# Substitutions in a nanobody designed against a PTS sugar transporter subunit IIA

The starting design is a 125-residue nanobody (VHH), modelled against subunit IIA of a PTS sugar transporter from Bacillota. Residues are numbered sequentially along each chain, without an antibody numbering scheme. All structures here are computed, so every effect on binding is a prediction rather than a measurement.

Target sequence: MLSDYFTENSVNLDVPANSPEEAIECAGRILVKEHKVAKPYVESMIENYHKLGSYIVIAPNIAMPHAAPGDYVYTPCVSFVRLSSPICFNHPTNDPVRFVFAVGARTGLAHLSMLKDLSKFLMNSENIETLSEIHSNSEFISLLKKGGKENEGD

Starting design: QVQLVETGGGLVQTGGSLRLSCKASGRSISIYNMGWFRQAPGKERDFVAKISAVDGSTTYADSVKGRFTISRDNASNMVYLLMNNLKPEDTAVYYCAAGDPAYMYQVPPPVFEYWGQGTQVTVSS

Here is the predicted structure of the unmutated complex.
């Protein structure tokens, strides 16, 4: 369940950022603050972006920063940041980025499982449209539960 | 770290068939997008085929569509490329590749992080 990775503390709306590195750091700091990852994981995500560039922009307007699964991740986790203004990650077709989902996984199996759940949510264009319109962290959590409605609730 | 070793290359006549194998070690292939690329002499490395870890979907270069089939066997940690109706222009070194499943949504060419040494396929006329 995608909603199992989020609380209201996993979400920051209308976050200012002036660069891809700042956006990644904002999303990663949530995971650190929630004690889901060690501080060096954030630097690993930025390093991965420097290595791979815009490939972390996985869909129109959406970046998914992450680093290799490993011991810096204590618990499988996702954070969500909506940027106050979209910024370019230099992706040829998916820029600008407004929505950032930082992902942490301890194992490759956990990483793949989280991607499957996140992909189901993101493939629904109505969910993406609603991300621009929500006003509170609780509305985000509610959207995740609706988007994952193949389950018996949460 | 995943390590990839290709086998099954060789010399084959035009119209023939060949199956390439890629043995992975170190990590399970179930957690990676897997793909095949090829490089002909004097040319850039070209995408051939990939299979997604997320949903099992396959993608092929137009030049091989209908003739080549990528498959995976997670239990044996193997990836295969079945090549039918081979043509001289298929002559190349073929590389197995593994990459982060998140990159499945990227505009081609797909990004892969781990590569084998390659196996030579030569198609004679």

The nanobody engages the target mainly through CDR3. Its Asp100 hydrogen-bonds to target His66 and His111, while Pro101 and Ala102 lie against the helix carrying Leu115. Binder Tyr103, Gln106 and Val111 gather around target Tyr55, and Tyr105 reaches target Ile58 and Ser119. Outside CDR3, Ile31 rests on target Gly108 and Leu109, and Val54 on target Lys116. Each variant is built on the baseline, the best design up to that point, and compared with it.

## Asp100Gln

Binder Asp100, in CDR3, lies against target His66 and hydrogen-bonds to both it and His111. Once it becomes glutamine, the predicted interaction is severely undermined. No reliable pose emerges, and the baseline stands. Glutamine is longer and uncharged, and either difference could spoil the fit beside the histidines.

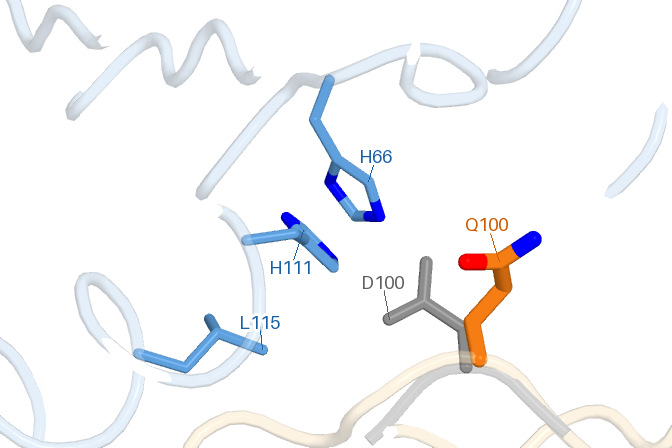
Asp100Gln laid onto the earlier pose near target His66, His111 and Leu115, with the old side chain gray, the new one orange and target residues blue. Dashes in these pictures mark polar contacts in a single prediction; a bond that most other predictions lack is treated as absent in the text.

## Val111Gly

Binder Val111, late in CDR3, leans on target Tyr55. The Val111Gly variant is predicted to perform better and becomes the baseline. Glycine makes no lasting contact, but binder Ile31 and Tyr32 now meet target Thr107, and Ala102 meets His66 as Asp100 lets go of it. Removing the branched side chain may allow the loop to settle differently.

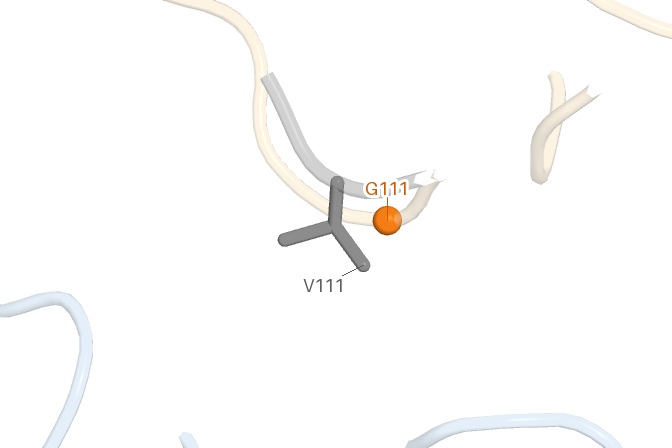
Val111Gly, with the old binder laid onto the new pose and no target residue close enough to draw.

## Pro108Gly

Binder Pro108, in CDR3, only grazes target Tyr55. Engineered into the baseline, Pro108Gly tightens predicted binding and is carried forward. The glycine backbone hydrogen-bonds to Tyr55, and binder Asp100 regains its bond to target His66, although the contacts just gained at Thr107 and His66 lapse. Glycine offers a backbone NH and a flexibility that proline lacks, which plausibly helps the loop approach the tyrosine.

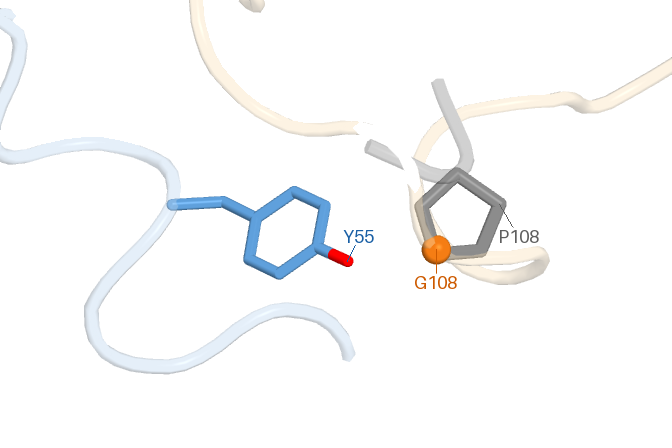
Pro108Gly beside target Tyr55.

## Asp100Glu

In this baseline, binder Asp100 again bonds to target His66 and His111. With glutamate in its place, the modelled interaction is greatly weakened, and aspartate stays. No convincing pose is found. Glutamate keeps the charge yet fares as glutamine does, which suggests that the extra methylene they share is too much for this site.

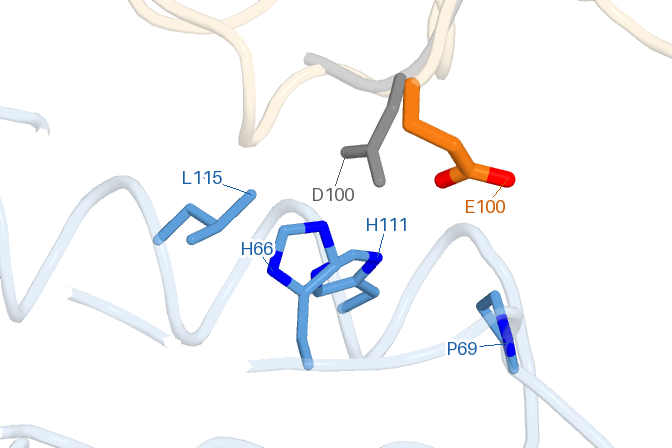
Asp100Glu among target His66, Pro69, His111 and Leu115.

## Ser52Asn

Binder Ser52, in CDR2, has no persistent contact with the target. The Ser52Asn variant outperforms the baseline in the prediction and replaces it. Asparagine makes no steady contact either, but binder Arg27 now hydrogen-bonds to the backbone of target Thr107, and Ile31 and Tyr32 return to that residue. The bonds from binder Asp100 to target His66 and from binder Gly108 to target Tyr55 disappear. The benefit appears indirect, and the contacts do not reveal its cause.

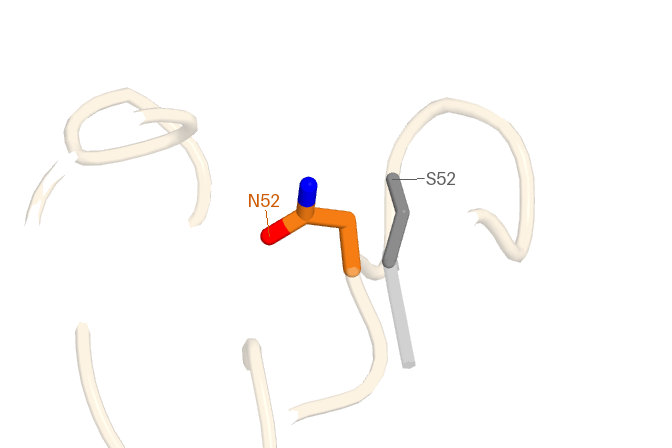
Ser52Asn, with no target residue near enough to be drawn.

## Ala102Glu

Binder Ala102, in CDR3, sits against target His66 and Leu115. Introducing glutamate sharply loosens predicted binding, and the substitution is dropped. The variant has no dependable pose. A long, charged side chain probably cannot be housed in this small, partly nonpolar space.

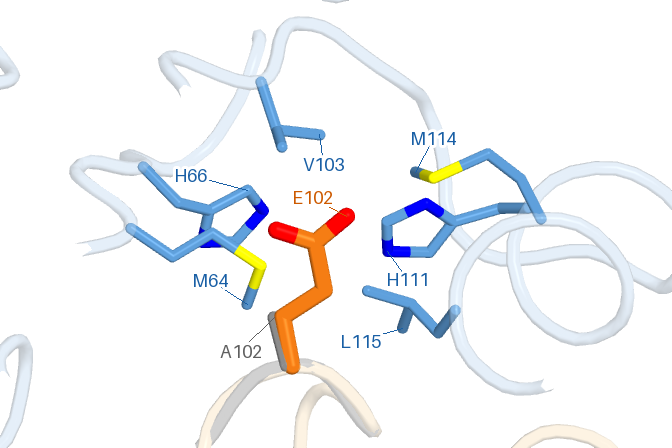
Ala102Glu laid onto the earlier pose, among target Met64, His66, Val103, His111, Met114 and Leu115.

## Met104Phe

Binder Met104, in CDR3, rests on Ile58 in a target loop. Once phenylalanine replaces it, the computed interaction is badly undermined, so methionine is kept. The ring scarcely reaches Ile58. Both residues are hydrophobic, but flexible methionine can presumably follow a surface that a rigid ring cannot.

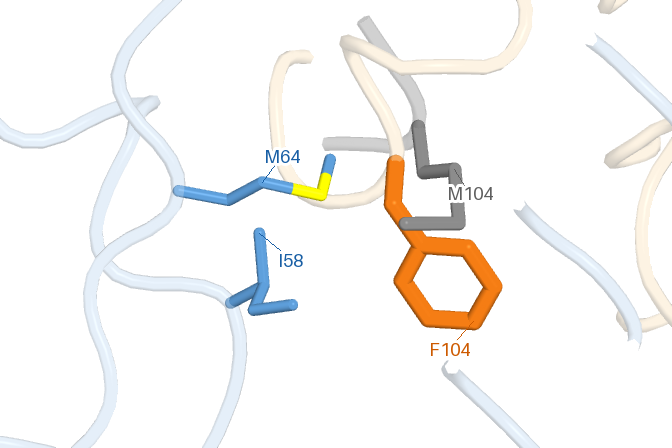
Met104Phe with target Ile58 and Met64.

## Tyr32Ile

Binder Tyr32, in CDR1, lies against target Thr107. The Tyr32Ile variant is predicted to perform far worse than the baseline and is set aside. It yields no trustworthy pose. Shorter, branched isoleucine may fail to reach Thr107 or to support the neighbouring binder loops as the ring does.

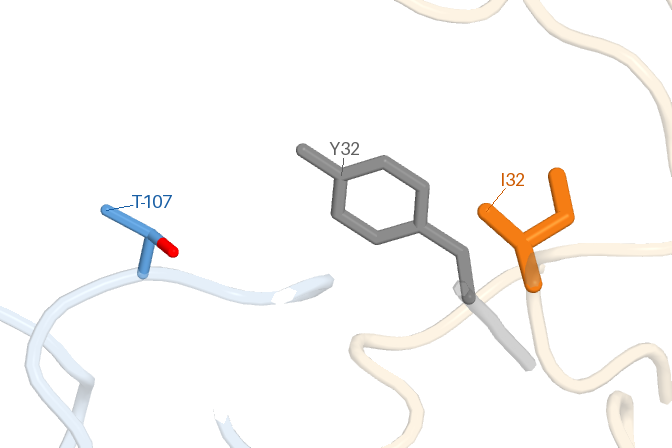
Tyr32Ile next to target Thr107.

## Tyr103Gly

Binder Tyr103, in CDR3, hydrogen-bonds to target Asn48 and presses against Leu52 and His66. Placed in the baseline, Tyr103Gly greatly loosens predicted binding and is not retained. The model finds no credible pose. Glycine removes both the ring and its hydroxyl, probably leaving a gap between the target's helix and its His66 loop.

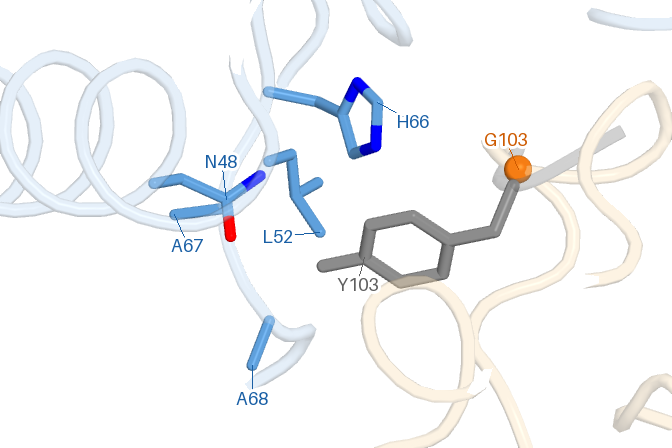
Tyr103Gly near target Asn48, Leu52, His66, Ala67 and Ala68.

## Pro101Phe

Binder Pro101, in CDR3, nestles against target His111, Leu112 and Leu115. When it becomes phenylalanine, the predicted interaction suffers severely, and proline remains. No pose can be assigned with confidence. The compact proline seems to suit this helical face while restraining the loop, whereas phenylalanine adds bulk and removes that restraint.

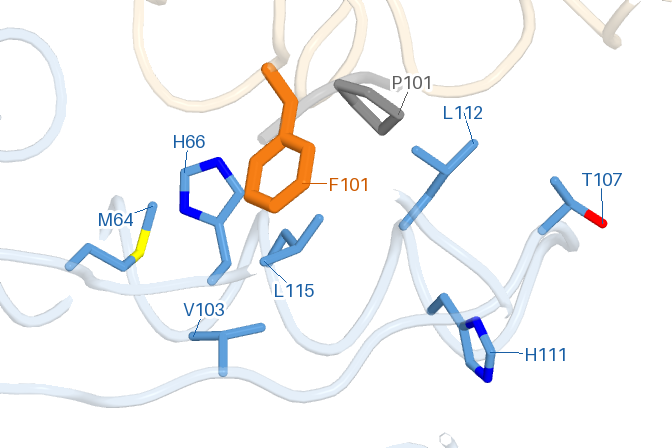
Pro101Phe among target Met64, His66, Val103, Thr107, His111, Leu112 and Leu115.

## Ala102Pro

Proline is substituted for binder Ala102, which touches target His66 and Leu115. The variant falls far below the baseline in the prediction and is discarded. Again there is no reliable pose. Like glutamate, proline is larger than alanine, and it may also distort the backbone directly after binder Pro101.

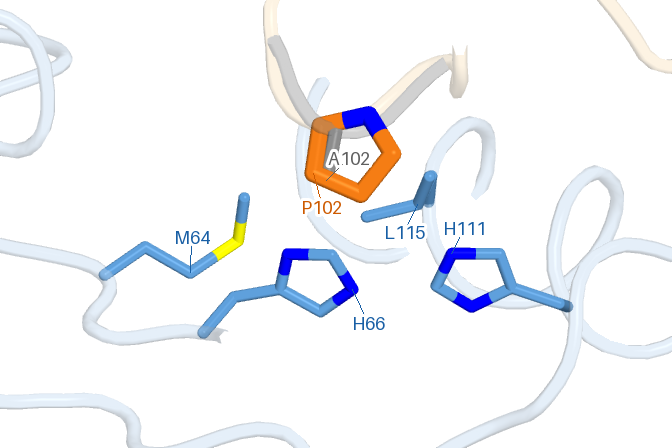
Ala102Pro laid onto the earlier pose, beside target Met64, His66, His111 and Leu115.

## Tyr103Leu

Leucine replaces binder Tyr103, the partner of target Asn48, Leu52 and His66. The substitution loosens predicted binding by a wide margin, and tyrosine stays. Leucine contacts target Tyr55 instead. Binder Asp100 regains target His66, but Arg27, Tyr32 and Asp100 all lose their hold on target Thr107. Taken with the glycine variant, this suggests that the position needs tyrosine's reach, ring or hydroxyl, and that hydrophobicity alone is insufficient.

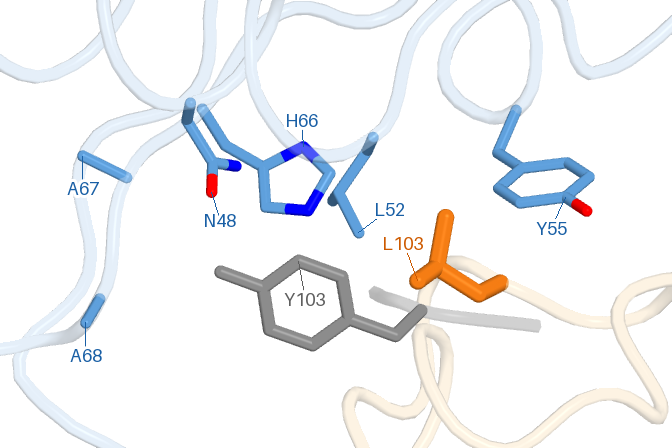
Tyr103Leu with target Asn48, Leu52, Tyr55, His66, Ala67 and Ala68.

## Ile31Met

Binder Ile31, in CDR1, covers target Thr107, Gly108 and Leu109. Once Ile31Met is made, the modelled interaction is weakened, and the baseline is unchanged. Methionine keeps Gly108 and Leu109 but loses Thr107, as do binder Arg27 and Tyr32, and Val54 leaves target Leu115. Gains in CDR3, at target Tyr55, Ile56 and His66, apparently do not compensate. The branched isoleucine may seat CDR1 more firmly.

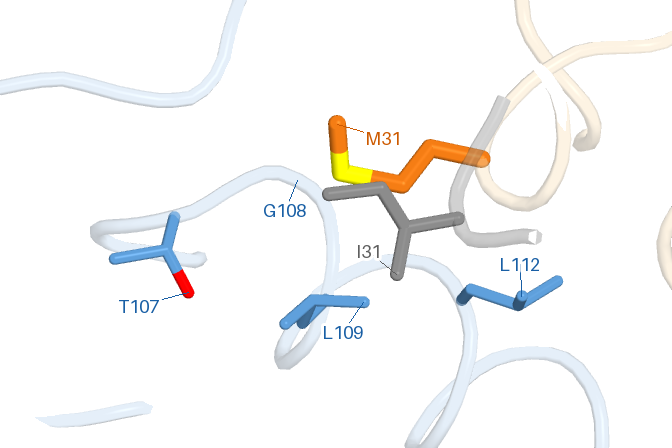
Ile31Met against target Thr107, Gly108, Leu109 and Leu112.

## Arg27Pro

Binder Arg27, in CDR1, hydrogen-bonds to the backbone of target Thr107. The Arg27Pro variant is predicted to perform on par with the baseline, which is kept. Proline has no steady target contact, binder Ile31 and Tyr32 leave Thr107, and Val54 leaves target Leu115. Meanwhile binder Asp100 bonds to target His66, Tyr103 touches Ile56, and Gln106 bonds to the Tyr55 backbone. These gains may offset the losses, so the arginine's bond appears dispensable.

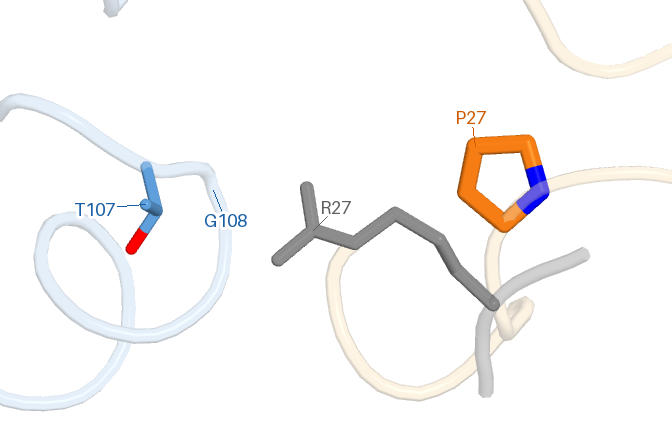
Arg27Pro near target Thr107 and Gly108.

## Arg27Tyr

Tyrosine is substituted for binder Arg27, the partner of the target's Thr107 backbone. Engineered into the baseline, it greatly loosens predicted binding and is not adopted. The tyrosine lies against Thr107, while binder Ile31, Tyr32 and Asp100 lose their contacts there. Since proline is tolerated, losing arginine cannot alone explain the result. More likely, the ring displaces its neighbours with no compensating gain elsewhere.

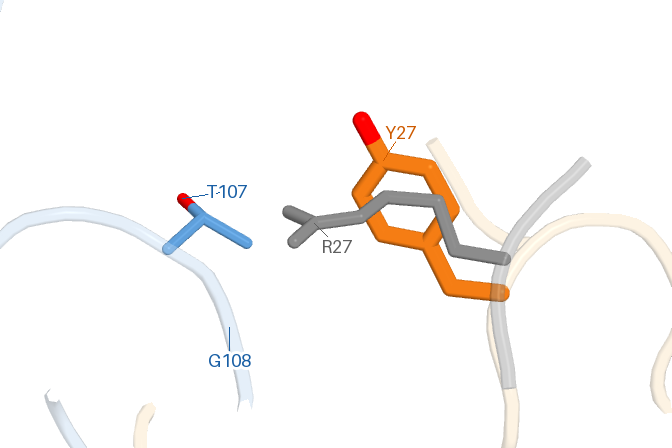
Arg27Tyr beside target Thr107 and Gly108.

## Ala102Phe

Phenylalanine replaces binder Ala102, which adjoins target His66 and Leu115. With this substitution the predicted interaction is severely undermined, and alanine is retained. No convincing pose results. Charged, cyclic and aromatic replacements all fare alike here, pointing to limited room as the common cause.

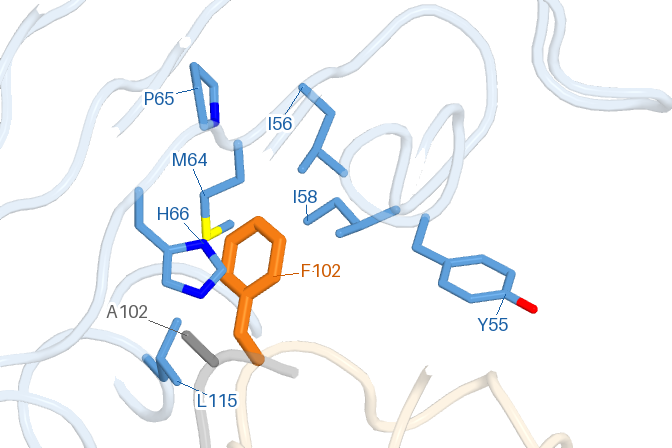
Ala102Phe among target Tyr55, Ile56, Ile58, Met64, Pro65, His66 and Leu115.

## The resulting design

The best design overall carries Val111Gly, Pro108Gly and Ser52Asn. It is predicted to bind far better than the starting design, and its interface is modelled with moderate confidence. None of the substituted residues holds a steady target contact in this model, so they probably act through the shape and placement of the loops.

Final design: QVQLVETGGGLVQTGGSLRLSCKASGRSISIYNMGWFRQAPGKERDFVAKINAVDGSTTYADSVKGRFTISRDNASNMVYLLMNNLKPEDTAVYYCAAGDPAYMYQVGPPGFEYWGQGTQVTVSS

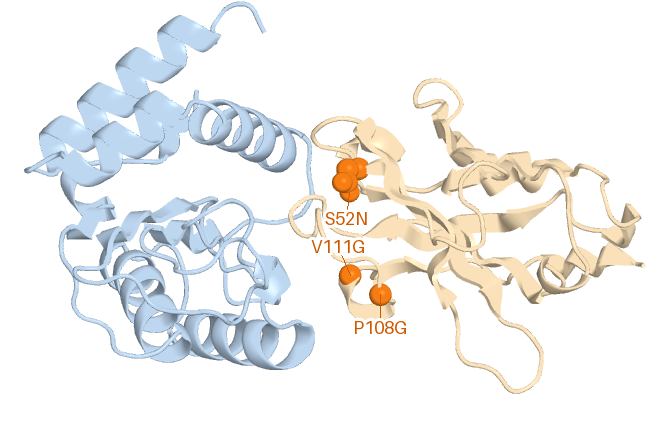
The whole final complex, with the target pale blue, the binder pale orange and side chains that differ from the start shown as orange spheres.

## What the target asks of a binder

The predictions favor a closely fitted CDR3 core. Binder position 100 suits a short aspartate, bonding to target His111 and either Thr107 or His66. Position 101 suits a compact proline against target His111, Leu112 and Leu115, and position 102 a residue as small as alanine. Tyrosine at 103 spans target Asn48, Leu52 and His66, and flexible methionine at 104 meets Ile58. Binder Val54, Tyr105, Gln106 and Pro110 extend the interface but are untested.

In CDR1, the models favor branched Ile31 and aromatic Tyr32 against the target's Thr107 loop, while position 27 accepts arginine or proline. Outside the main contacts, they favor glycine at binder positions 108 and 111 and asparagine at 52. They argue against enlarging binder residues 100 to 102, trimming Tyr103, or placing an aromatic ring at 27 or 104.